A methionine on a loop, flanked by an isoleucine and a nearby phenylalanine, marks a hydrophobic patch on our target, an inhibitor I9 domain-containing protein from Tremellales. The binder is a nanobody, numbered sequentially rather than by an antibody scheme. All structures and binding effects here are predictions from modelled interfaces, not measurements.

Target: MADKKVIMQFKKSASAEDKARIVDSLKAKGAQIHNDDNINSRIMPFISLTLPVDHYEGLKAECVDGSHSVVENLEEDQEMRIQA

Starting nanobody: QVQLQESGGGLVQAGGSLRLSCAASGSTSNILIMGWYRQAPGKLRELVAAINRKGQTGYADSVKGRFTISRDNAKNTVYLQMNSLKAEDTAVYYCNAHAPTPDPVQQYWGQGTQVTVSS

In silico complex, binder last:
Amino acid sequence: MADKKVIMQFKKSASAEDKARIVDSLKAKGAQIHNDDNINSRIMPFISLTLPVDHYEGLKAECVDGSHSVVENLEEDQEMRIQA
Amino acid sequence: QVQLQESGGGLVQAGGSLRLSCAASGSTSNILIMGWYRQAPGKLRELVAAINRKGQTGYADSVKGRFTISRDNAKNTVYLQMNSLKAEDTAVYYCNAHAPTPDPVQQYWGQGTQVTVSS
């Protein structure tokens, strides 16, 4: 299964409970959380994770539209598949 | 591997300004979030400002309106413009960068630059 390594940024207005629900849902669907030290930052809340590509594309589309109530932005690693 | 190098610290009178710079070198294409932390003696290190690759920013309440973070993605450099400095801003300021990859590390730190605000 193809996976994307991403930083998921949350809306500053998102509650800790809503962020925890999103993280639990992502794990249930195959995501791997790599770092969540900043998830409840009042300054820039984010996590780093690996997402199955199907979820990445769906969530990315919602972030572009501004329609996701909890997730602000998804950014992916641009250097993912360079073979030396 | 990413190296971060801070510059621009020093001694300044209260009410003054400083501009900190942090240049990233090495394998920098995967750096997505950059920021500034500070640590005063005897206190925990605290996040002061952060900026993502799209230029969206966040600030601690204690510096909002006084500090401005900016980023030059072409140079992989982040800046912190610090205006209206106060004694409580005295600290070592550390540049930080986050990448989504778990290997070998997910975040990188500079060595820090001292900012001292005299009354």

That patch is target I43, M44 and F46, with I7 on a neighbouring strand and an acidic stretch at E75–E79. Mutations are always in the nanobody, and each mutant faces the parent sequence, the best design so far.

Problem: What does N30→S + L32→V do in CDR1?

Solution: It is predicted to stabilize the complex and becomes the parent sequence. Position 30 still only grazes target D77. Valine keeps leucine's contacts with target I7 and E75 but leaves E76, while binder R53 gains a salt bridge to E75 and a hydrogen bond to E76's backbone. The shorter side chain may make room for arginine.

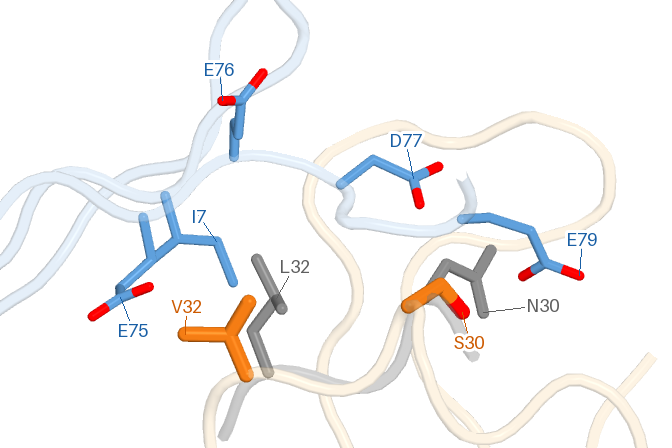
L32→V and N30→S near target I7, E75, E76 and D77, with old side chains gray, new ones orange and target residues blue. Dashes in these pictures mark polar contacts in a single prediction; only those that persist from model to model count as bonds in the text.

Problem: How does I33→P + H98→F fare, in CDR1 and CDR3?

Solution: Predicted affinity is lower. Phenylalanine adds target I7 and N35 to histidine's contact with F46, but proline trades target M44 for I7. Losing methionine packing, or constraining the backbone, may outweigh the additions.

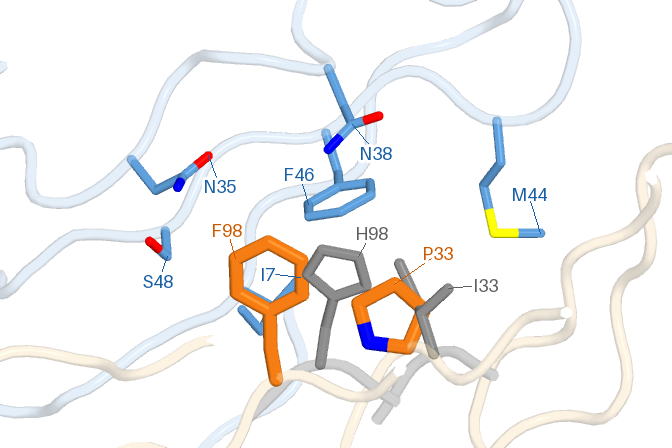
I33→P and H98→F near target I7, N35, M44 and F46.

Problem: In CDR2, what follows from I51→Y + N52→D?

Solution: A predicted loss. Tyrosine, like isoleucine, hardly reaches target M44. Aspartate retains asparagine's hydrogen bond to target Q9, but puts a charge against M44, plausibly at a cost in desolvation. Binder R53 also loses its bond to target E76.

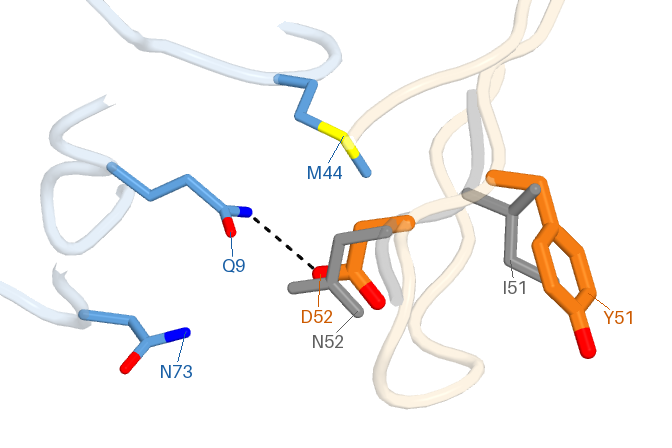
I51→Y and N52→D near target Q9 and M44.

Problem: Suppose we add arginines to CDR1 and CDR2, S27→R + K54→R?

Solution: The pair is predicted to strengthen binding and is carried forward. R54 lies against target N73, as lysine did, and adds a salt bridge to E75. R27 finds no steady partner, though positive charge may suit this acidic region.

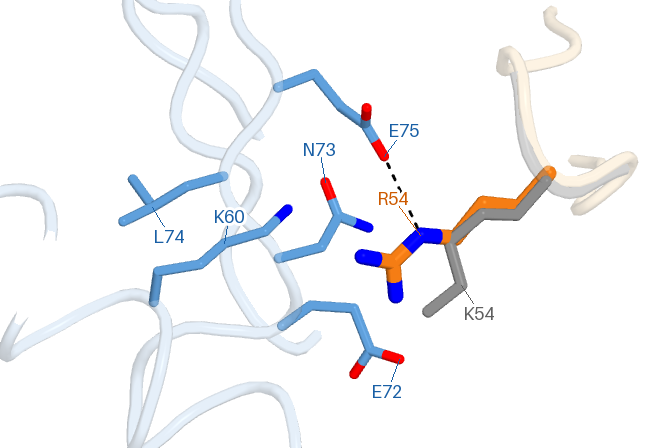
K54→R near target N73 and E75.

Problem: What about D103→E + Q107→E in CDR3?

Solution: Predicted affinity is essentially unchanged, so the parent sequence stays. Neither position holds a steady target contact before or after. A new hydrogen bond from binder Q106 to target S48 brings no evident benefit.

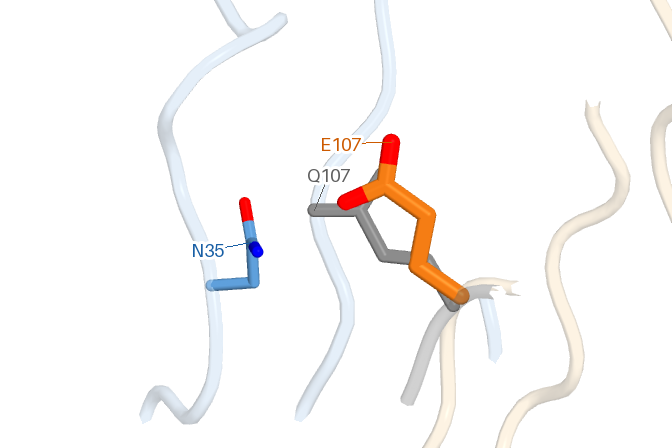
Q107→E near target N35.

Problem: What if CDR1 takes back two starting residues, R27→S + V32→L?

Solution: This mutant is inferior by the score. Position 27 remains unengaged. Leucine regains target E76, and binder R53 loses its bonds to E75 and E76. That mirrors the first mutant, supporting the inference that leucine crowds out arginine.

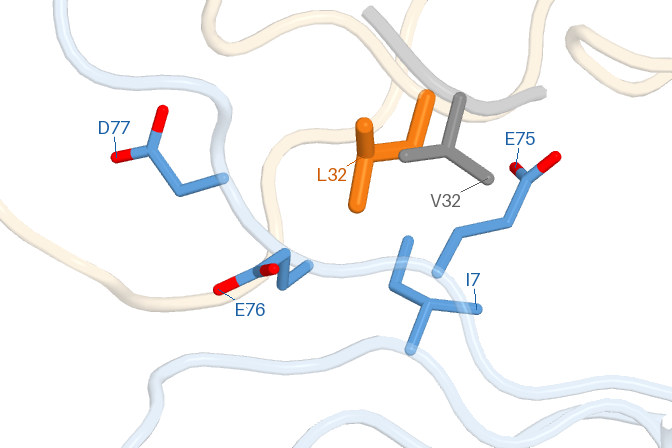
V32→L near target I7, E75 and E76.

Problem: How does CDR2 respond to R53→H + T57→S?

Solution: The change is predicted to weaken binding. Histidine hydrogen-bonds to target E75, but arginine's salt bridge and bond to E76's backbone disappear. S57 gains a backbone hydrogen bond to target K12, apparently too little compensation for losing a long, charged side chain.

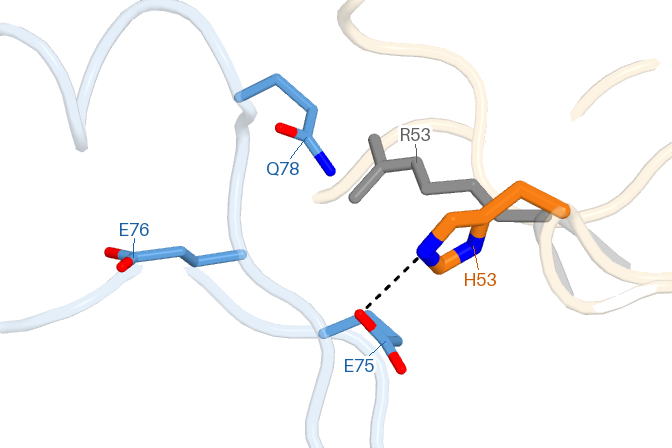
R53→H near target E75 and E76.

Problem: Consider two added rings, G58→Y in CDR2 + Q106→H in CDR3. What happens?

Solution: A large predicted loss. Where glycine skimmed target K12, I43 and M44, tyrosine engages Q9 and M44, while binder A50 and N52 lose their hold on M44. Position 106 shifts from target H34 to N35. The tyrosine may displace better packing.

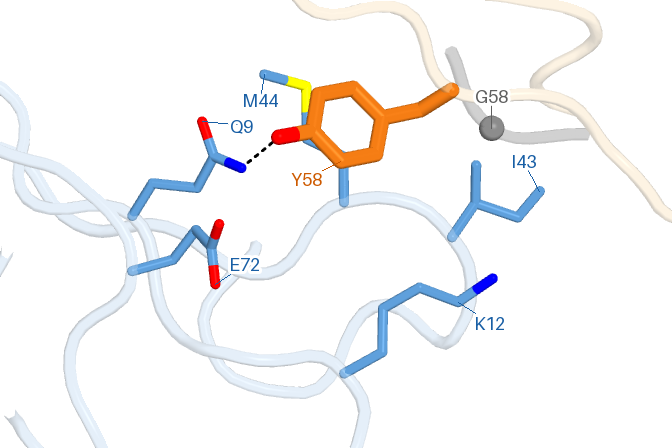
G58→Y near target Q9, K12, I43 and M44.

Problem: Within CDR3, what comes of H98→W + P100→V?

Solution: Predicted affinity is higher, giving a new parent sequence. Tryptophan keeps target F46 and reaches N35, while valine preserves proline's contacts with target K5, V6, I7, E76 and D77. Binder S29 also gains hydrogen bonds to target Q78 and E79. A broader ring or freer backbone could contribute; we cannot separate them.

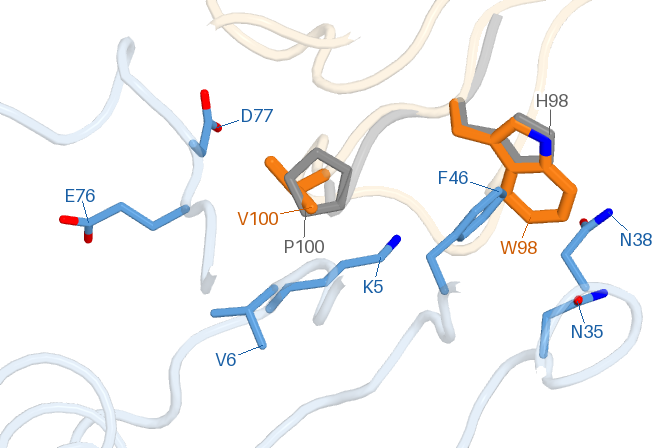
H98→W and P100→V near target K5, V6, N35, F46, E76 and D77.

Problem: And G58→E + Q106→Y?

Solution: These are predicted to destabilize the complex greatly. Glutamate forms a salt bridge with target K12 and meets I43 and M44, but binder Q56 and T57 lose hydrogen bonds to target E72 and K12. Tyrosine abandons glutamine's contacts with target H34. One new charge pair seemingly cannot repay that disruption.

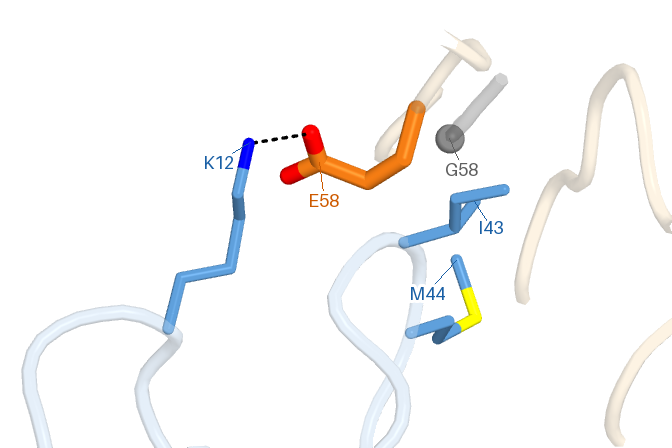
G58→E near target K12, I43 and M44.

Problem: What do branched side chains do in G58→T + V100→I?

Solution: The mutant is far inferior by the score. It cannot be placed reliably on the target, so contacts offer no explanation. Every replacement of G58 has accompanied a large predicted loss, suggesting limited room or a need for glycine's flexibility, though none was tested alone.

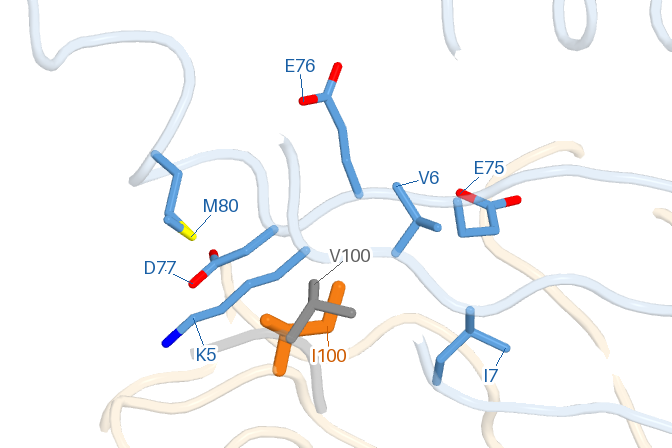
V100→I near target K5, V6, I7, E76 and D77.

Problem: In CDR1, where does S29→Y + S30→H lead?

Solution: To lower predicted affinity. Histidine preserves serine's hydrogen bond to target D77, but tyrosine gives up S29's bonds to Q78 and E79. Binder R27 also loses its salt bridge to D77. The rings may be too bulky for this close approach.

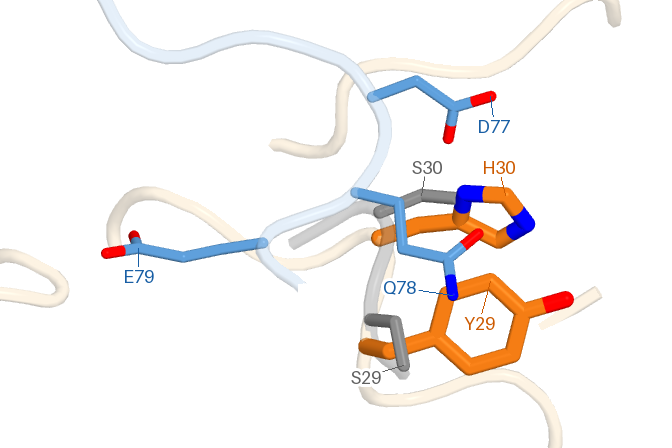
S29→Y and S30→H near target D77, Q78 and E79.

Problem: What is the effect of S29→N + R54→T?

Solution: A predicted gain, and we keep both. Asparagine retains the backbone pairing with target Q78, and binder T28 and N29 now make backbone hydrogen bonds to E79. Threonine leaves the interface, surrendering the salt bridge to target E75 but ending arginine's proximity to target K60. Better loop pairing and less repulsion may both help.

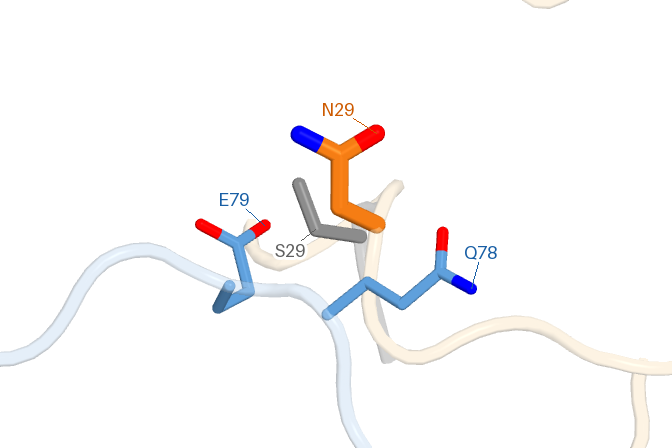
S29→N near target Q78 and E79.

Problem: What if we make CDR1 and CDR2 more hydrophobic with T28→V + R53→I?

Solution: Binding is predicted to weaken sharply. Isoleucine still touches target E75 but cannot reproduce arginine's bonds to E75 and E76. Valine loses target E79, and binder N29's backbone bonds go too. This acidic stretch appears to need polar partners.

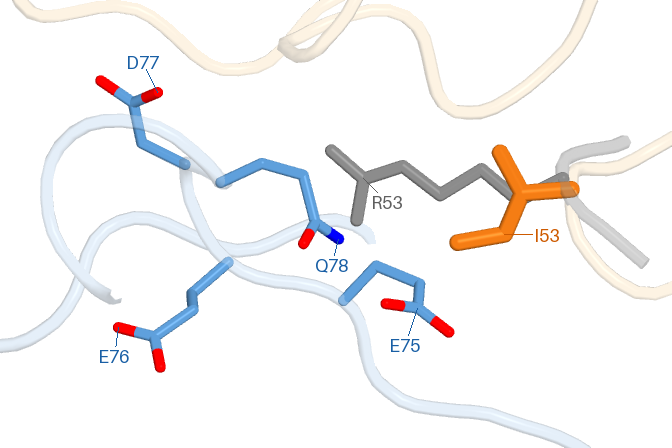
R53→I near target E75, E76 and Q78.

Problem: How about R27→H in CDR1 + V105→S in CDR3?

Solution: Predicted affinity is much lower. Histidine forfeits arginine's salt bridge to target D77, and binder T28 and N29 release E79. Serine touches target H34 but loses valine's backbone bond to K5. R27, unengaged at first, may now anchor CDR1.

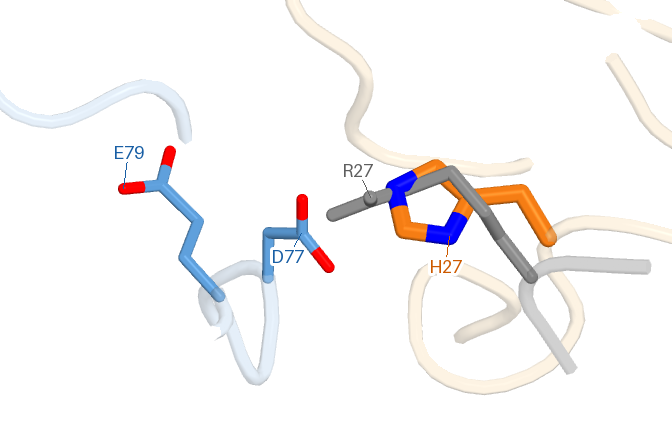
R27→H near target D77 and E79.

Problem: What does R53→I + W98→L give?

Solution: A steep predicted loss. Leucine keeps target F46 and trades N35 for I7. Isoleucine again lacks arginine's polar bonds, and binder N29 again loses its pairing with target Q78. The repetition suggests R53 also steadies CDR1, though the smaller residue at 98 may share the cost.

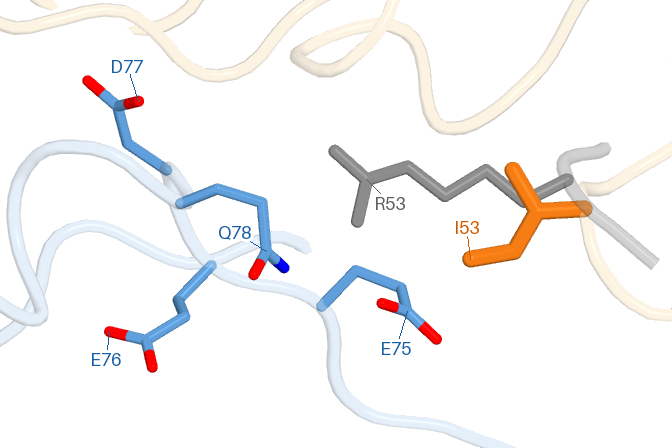
R53→I near target E75, E76 and Q78.

The best design carries S27→R + S29→N + N30→S + L32→V + K54→T + H98→W + P100→V. It is far superior to the start by the score, with a confidently modelled interface.

Final nanobody: QVQLQESGGGLVQAGGSLRLSCAASGRTNSIVIMGWYRQAPGKLRELVAAINRTGQTGYADSVKGRFTISRDNAKNTVYLQMNSLKAEDTAVYYCNAWAVTPDPVQQYWGQGTQVTVSS

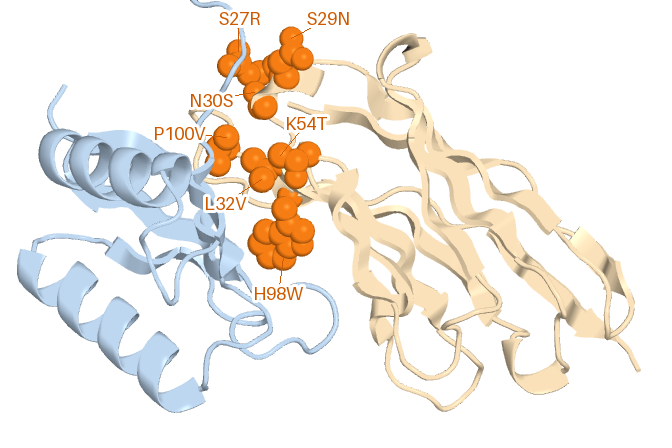
The final complex, with the target pale blue, the nanobody pale orange and side chains differing from the start as orange spheres.

For this target, the predictions favor arginines at binder 27 and 53, paired with target D77 and E75, and small polar residues at 28–30 that let CDR1 bond along D77–E79. They favor compact valine at 32 against target I7, hydrophobic I33, L47 and A50 over target I43, M44 and F46, and neutral amides at 52 and 56 toward target Q9. In CDR3, they favor tryptophan at 98 against target F46 and N35, valine at 100, and backbone hydrogen bonds to target K5.

Because mutations came in pairs, individual preferences remain inferences. The predictions argue against replacing G58, shortening R53, and putting bulky rings at 29 and 30 or at 106. They also disfavor new contacts that come at the expense of the packing on target M44 or the bonds along the acidic loop.